Target, a phosphomevalonate dehydratase small subunit-like domain-containing protein from unclassified Dehalococcoidia: MENITLKGRSASKGLAEGEAMVTHDAISFLSDISVTEGIITSPQSKCKGQSVSDKILVFPTGRGSTADPYGFYMLKKAGKAPGAVINIDANPTTVAGAIISNTPMVYKLDENPLDVIETGDHVLVDGNEGIVIITKKKGANDGRAS

Starting design, a 91-residue minibinder: SEEDRIFELHLEIIRRYVRVAKRARRIPDPEERRKYVREEAKFIRDLMEENGLNPLNGMPPDELGSQLEEILTRFVAKLEQSDFFAEFLDD

In silico complex, binder last:
Amino acid sequence: MENITLKGRSASKGLAEGEAMVTHDAISFLSDISVTEGIITSPQSKCKGQSVSDKILVFPTGRGSTADPYGFYMLKKAGKAPGAVINIDANPTTVAGAIISNTPMVYKLDENPLDVIETGDHVLVDGNEGIVIITKKKGANDGRAS
Amino acid sequence: SEEDRIFELHLEIIRRYVRVAKRARRIPDPEERRKYVREEAKFIRDLMEENGLNPLNGMPPDELGSQLEEILTRFVAKLEQSDFFAEFLDD
Repeated sequence: MENITLKGRSASKGLAEGEAMVTHDAISFLSDISVTEGIITSPQSKCKGQSVSDKILVFPTGRGSTADPYGFYMLKKAGKAPGAVINIDANPTTVAGAIISNTPMVYKLDENPLDVIETGDHVLVDGNEGIVIITKKKGANDGRAS
Repeated sequence: SEEDRIFELHLEIIRRYVRVAKRARRIPDPEERRKYVREEAKFIRDLMEENGLNPLNGMPPDELGSQLEEILTRFVAKLEQSDFFAEFLDD
């Protein structure tokens, strides 16, 4: 199986594609990510030290800080923001950040994206239609795919 | 609980973001629109300060106000980019 299509709701319009980065932790864009470096800083995160920059960032939901739109926008201005966001459930503070940063965002997909998408998969996010297309890295453990 | 109260306050601030954006888009004069957004940013700043919600690491109130004005200005311009907020609050 090479391509999987999921359908859900659009939180922020636009089209983006890239390498998926999946975490099971809720994210605060101000508290959990260095806004100048774009690196996960939460000490409990298995993704600590990894860059969100240009990734298709997949996580369950935001933590709901009203500073998260600011944190997201600071990442965007620094050129370190994710290329798109996929959530299970959308938090309004995350959505506000995504739209002011011109970042496509989709949520409430017809399958749980944490079950379908793995870090390193190629993912296209169509925030105009609420569609996510996943190209699995199945059978490939290729260092070139970095 | 105190955690529940703070969570609800964050939701109210985001609801106000949406209300401000919807109202600002109905102001035809750009200078009046900018003035409205600036005044609402000051209100949200004051609300945050009164409730200990300055999460920008102790950013001075004037700088917080300016950052909120920028965020709201972008939100006004981008509201139509989100089907999420189209249903979030009706005026």

The target site is a largely nonpolar helical surface that includes Y70, Y73, P92, V95, A96, I99 and I100. Strands contribute A11 and Y107, and loops add polar groups at K13, S65, T66 and N102. All structures and binding outcomes here are computed, not measured.

Each mutant changes binder residues in the running best, which is initially the starting design.

## Mutant 1

Problem: Is L64K/F85L predicted to improve on the running best?

Solution: No, it is a step backward. In binder helix 4, F85 rests against target P92, V95, A96 and I99, while L64 in helix 3 makes no lasting contact. The mutant cannot be placed reliably on the target. Losing the ring is a plausible cause, though this pair cannot separate the changes.

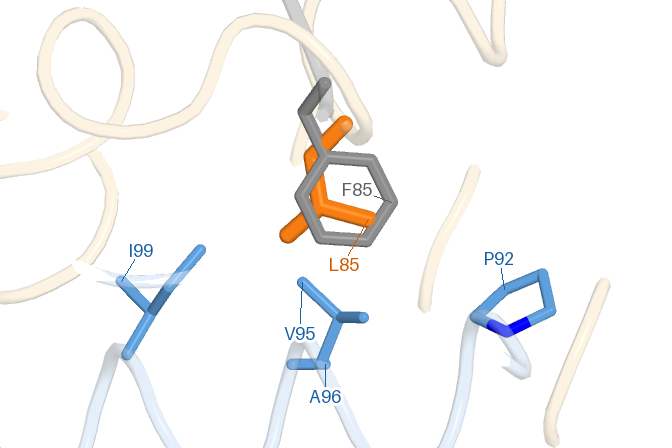
F85L beside target P92, V95, A96 and I99, with the old side chain gray, the new one orange and target residues blue. Throughout, dashed lines are the polar contacts of just the one model drawn; the text goes by what most predictions agree on, which may be fewer bonds.

## Mutant 2

Problem: Does L79E/F84A impair binding?

Solution: Yes, predicted binding is greatly impaired. F84 in binder helix 4 lies against target A90, P92, V95 and Y107, and loop residue L79 only grazes target I99. No dependable binding arrangement emerges. Removing the ring and adding a charge near nonpolar surface could both contribute.

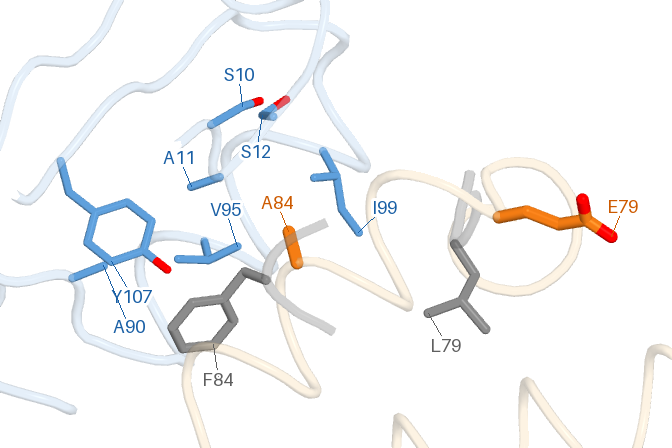
L79E/F84A overlaid on the earlier pose, near target A90, V95, I99 and Y107.

## Mutant 3

Problem: Which binds more strongly, Q81N or the running best?

Solution: Neither; they look equivalent in the prediction. This binder loop position keeps its backbone hydrogen bond to the backbone of target K13, which probably explains why a shorter side chain matters little. The starting design stays.

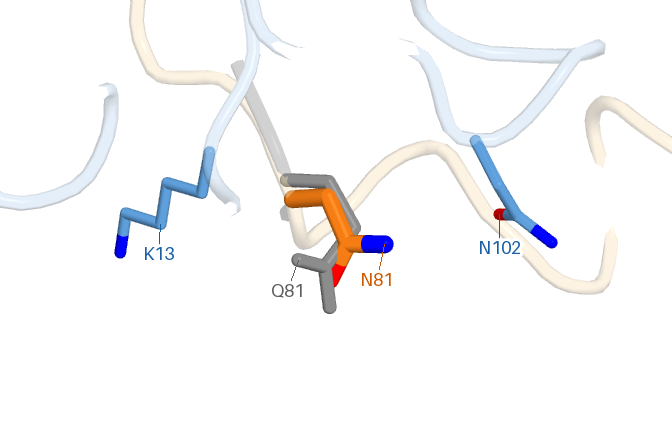
Q81N near target K13 and N102.

## Mutant 4

Problem: Is H10Y/E80A/F88M expected to be an improvement?

Solution: No, it is a large step backward. H10 in binder helix 1 touches target S65 and hydrogen-bonds to the backbone and side chain of target T66. Loop residue E80 brushes target K13, and F88 in helix 4 meets target P92. The mutant's placement is uncertain. Tyrosine may be too bulky beside T66, but its effect is not isolated.

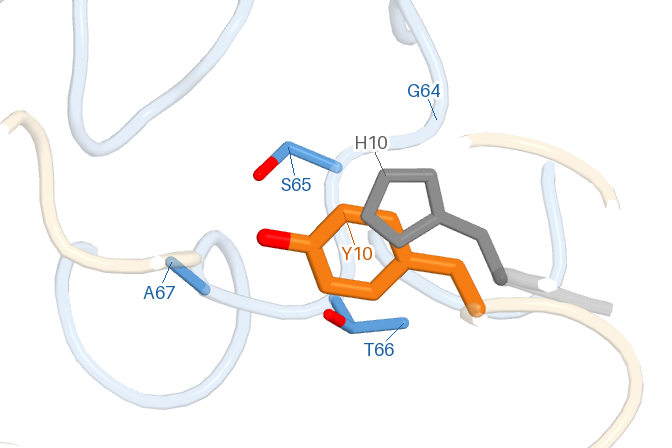
H10Y overlaid on the earlier pose, near target G64, S65, T66 and A67.

## Mutant 5

Problem: Does F85L alone impair binding?

Solution: Yes, modelled binding is impaired, and the complex is no longer well defined. This change is therefore harmful even without L64K. Leucine is still nonpolar, but it probably cannot cover target P92, V95, A96 and I99 as the broad ring does.

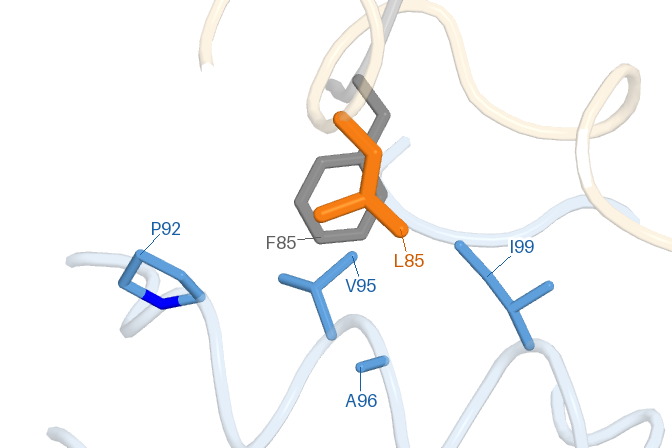
F85L beside target P92, V95, A96 and I99.

## Mutant 6

Problem: Rank H10N/Q81N/D91E against the running best: which binds more strongly?

Solution: The mutant is predicted to be stronger and becomes the running best. Binder N10 still touches target T66 and bonds to its backbone, but gives up histidine's bond to the T66 side chain and its contact with S65. Binder N81 keeps its backbone bond, terminal E91 is as unengaged as D91, and L56 loses contact with target L30. A compact amide may suit position 10, but the contacts do not explain the gain.

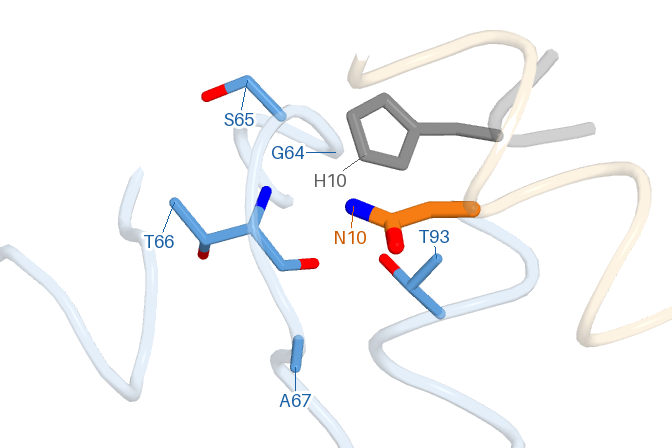
H10N near target S65, T66 and T93.

## Mutant 7

Problem: Is L56F predicted to improve on the running best?

Solution: Yes, it is an improvement and is carried forward. In this binder loop, leucine touches target Y70, whereas phenylalanine also reaches target A67. Binder M59 gains contact with Y70 too. The larger ring seems to fill this nonpolar corner better.

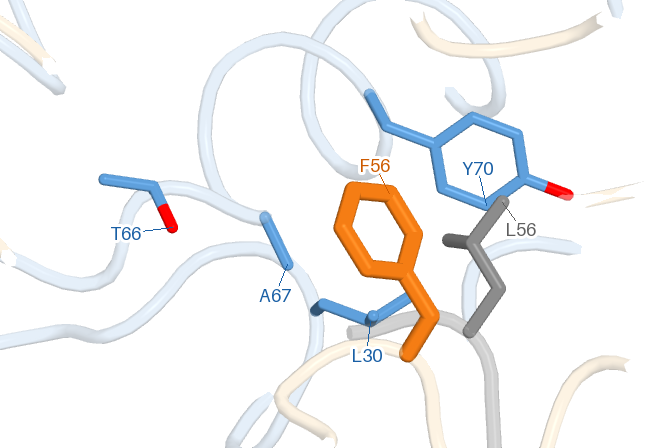
L56F near target L30, T66, A67 and Y70.

## Mutant 8

Problem: Does R74L/F75L impair binding?

Solution: No, it improves predicted binding, and both helix 3 changes are kept. Binder L74 still lies against target Y73 and I100, without arginine's hydrogen bond to the I100 backbone. Binder L75 retains target A96 and I100 but loses I99. Nearby, binder K78 gains contact with target I100, while binder E70 and P55 lose contacts with target Y73 and A67, respectively. Leucines may fit this nonpolar surface more comfortably, though neither can be credited alone.

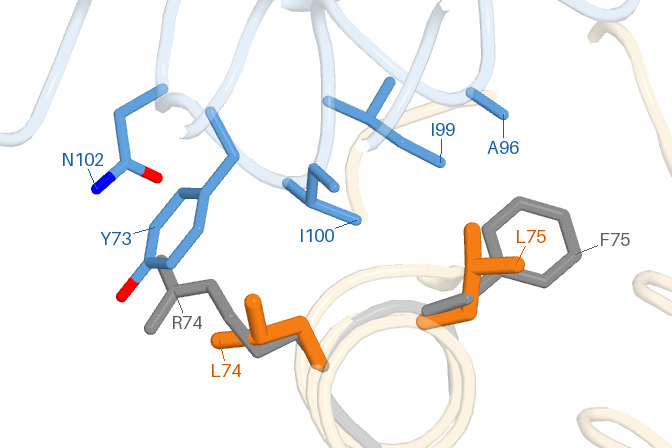
R74L/F75L near target Y73, A96, I99 and I100.

## Mutant 9

Problem: Which binds more strongly, F84L or the running best?

Solution: The running best, by a wide predicted margin. Binder F84 spans target A90, P92, V95 and Y107, and with leucine there is no trustworthy fit. Nonpolar character alone appears insufficient here.

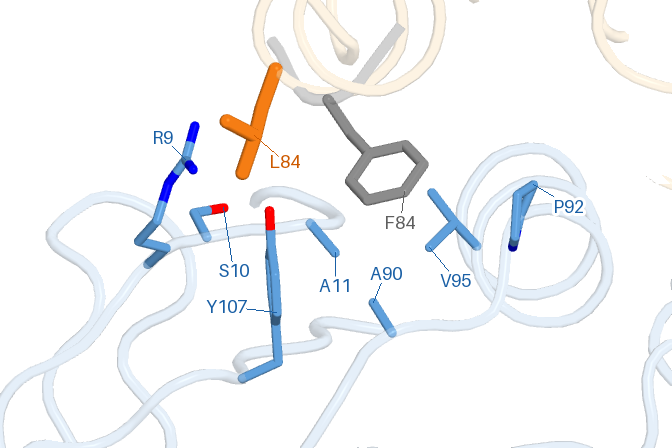
F84L among target A90, P92, V95 and Y107.

## Mutant 10

Problem: Is K78L expected to be an improvement?

Solution: No, it is a major setback. K78 in binder helix 3 lies along target I99 and I100 and hydrogen-bonds to target N102. The mutant cannot be positioned with confidence. Lysine offers both a hydrocarbon stem and a polar tip, and losing that tip is a likely cost.

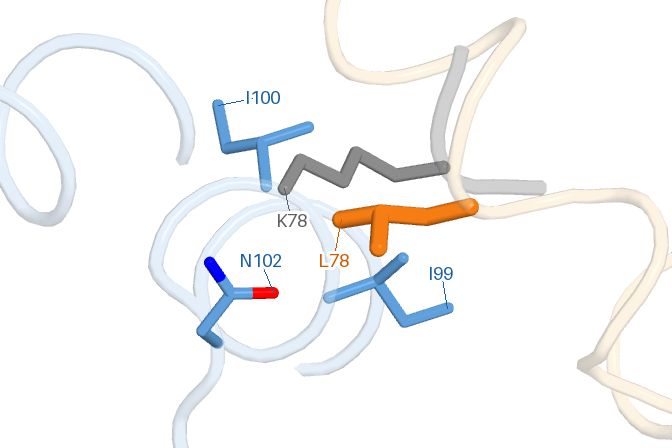
K78L near target I99, I100 and N102.

## Mutant 11

Problem: Does I13L/I71R impair binding?

Solution: Yes, computed binding is severely impaired. I13 in binder helix 1 touches target T66, and I71 in helix 3 sits against target Y70. The new contacts are uncertain. A long, charged arginine may disrupt the packing at Y70, although reshaping position 13 could also matter.

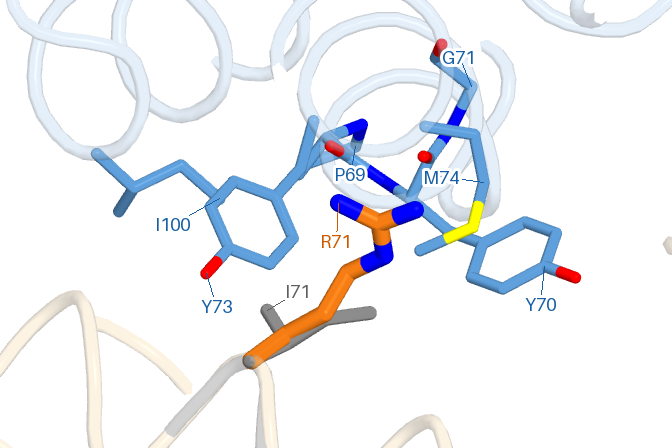
I71R overlaid on the earlier pose, near target Y70, Y73, M74 and I100.

## Mutant 12

Problem: Rank F84M against the running best: which binds more strongly?

Solution: The running best is predicted to be far stronger. Methionine reaches target A90, P92, V95 and Y107 just as phenylalanine does, and binder P55 even gains contact with target A67. The contacts leave the loss unexplained; perhaps a flexible chain cannot replace a flat, rigid ring.

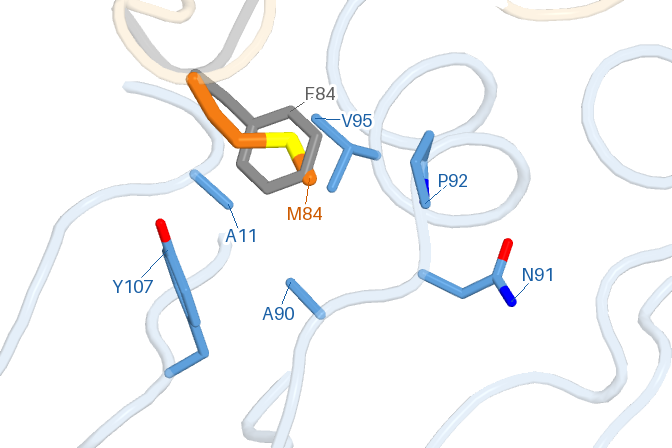
F84M among target A90, P92, V95 and Y107.

## Mutant 13

Problem: Is L74Y/N81Y/F84V predicted to improve on the running best?

Solution: No, it falls far behind. Beforehand, binder L74 touches target Y73 and I100, N81 bonds to the backbone of target K13, and F84 covers the patch around target V95. Afterward, no reliable arrangement is found. Given the other changes at position 84, valine is the leading suspect, but the bulky tyrosines may contribute.

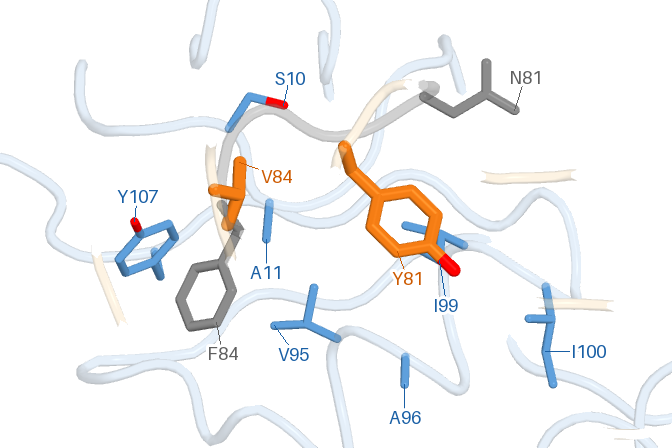
N81Y/F84V overlaid on the earlier pose, near target A11, V95, I99 and Y107.

## Mutant 14

Problem: Does P55A/F88I impair binding?

Solution: No, modelled binding improves, making this the running best. Like proline before it, A55 in the binder loop only skims target L30, S65, T66 and A67, while I88 in helix 4 loses the ring's contact with target P92. The gains lie elsewhere: binder N10 and K78 pick up hydrogen bonds to the backbones of target T66 and I100, respectively, and binder F56 reaches T66. Removing proline may let the loop settle, but either change could be responsible.

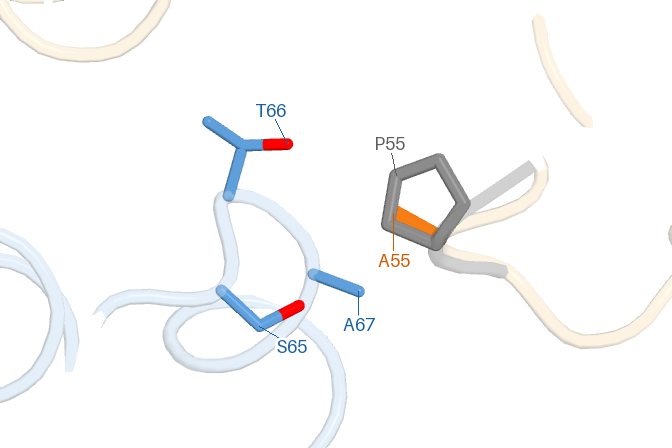
P55A near target S65, T66 and A67.

## Mutant 15

Problem: Which binds more strongly, K78D/E87G or the running best?

Solution: The prediction heavily favors the running best. Binder K78 touches and hydrogen-bonds to target I100 and N102, whereas E87 has no consistent partner on the target. The mutant's placement is unresolved. Aspartate is short and cannot donate those bonds, and glycine may also loosen helix 4.

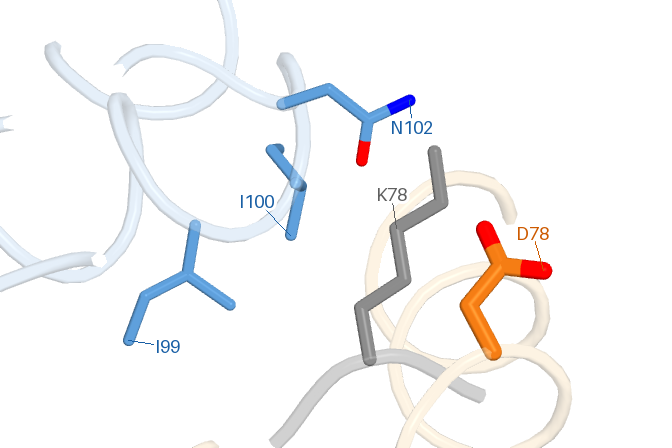
K78D overlaid on the earlier pose, near target I99, I100 and N102.

## Mutant 16

Problem: Is N10V/Q67N expected to be an improvement?

Solution: No, it is a large step backward. Binder N10 hydrogen-bonds to the backbone and side chain of target T66, and Q67 in helix 3 leans on target Y70. The mutant yields no convincing complex. Valine's side chain cannot hydrogen-bond, and the shorter N67 may fall short of Y70; either could explain the loss.

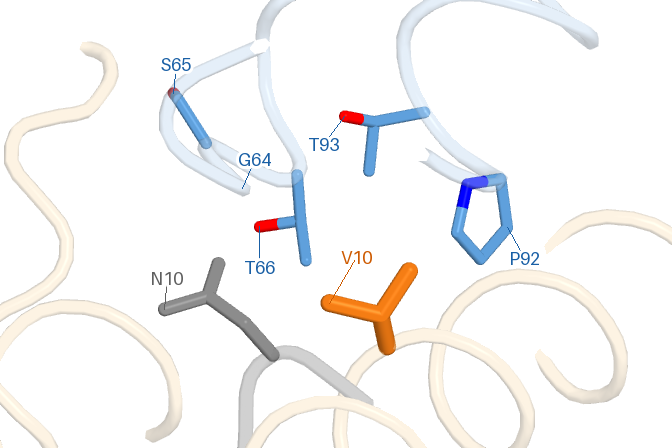
N10V near target S65, T66, P92 and T93.

## Mutant 17

Problem: Does F56W/Q67E/K78S impair binding?

Solution: Yes, predicted binding drops sharply. Binder W56 and E67 keep their predecessors' contacts around target Y70, but S78 touches only target I99, losing the bonds to I100 and N102. Binder N10 and L11 gain contacts with target G64 and P92, while binder Y17 loses its bond to target T66 and F84 its contact with target A11. Losing lysine fits the earlier results at position 78, though it is not isolated here.

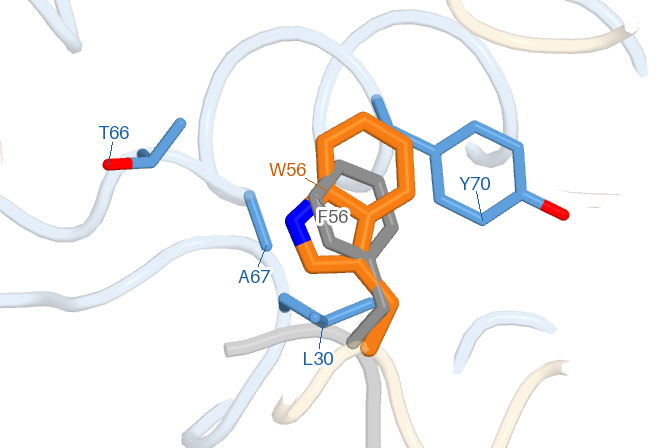
F56W near target L30, T66, A67 and Y70.

## The final design and its site

The overall best is mutant 14, which carries H10N/P55A/L56F/R74L/F75L/Q81N/F88I/D91E. It is predicted to bind far better than the start, with a confidently modelled interface.

Final sequence: SEEDRIFELNLEIIRRYVRVAKRARRIPDPEERRKYVREEAKFIRDLMEENGLNAFNGMPPDELGSQLEEILTLLVAKLENSDFFAEILDE

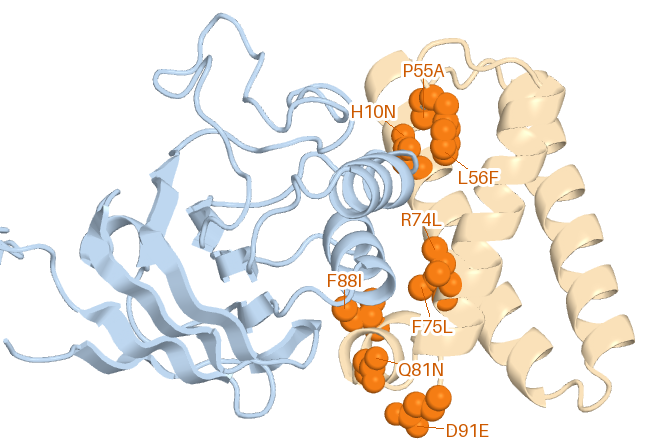
The final complex, with the target pale blue, the binder pale orange and side chains that differ from the start as orange spheres.

The predictions favor phenylalanine at binder positions 84 and 85, over the nonpolar patch around target P92 and V95, and at position 56, beside target A67 and Y70. Binder M59, Q67 and I71 also pack against Y70, and leucines at 74 and 75, tested together, suit the surface around target I100.

At the polar edges, they favor a compact hydrogen-bonding residue such as asparagine at binder position 10, facing target T66, and lysine at 78, reaching target N102 and the I100 backbone. Position 81 bonds through its backbone and accepts glutamine or asparagine.

The predictions argue most directly against nonaromatic replacements at 84 or 85 and against removing lysine's polar tip at 78. Combined changes also caution against tyrosine or valine at 10 and arginine at 71.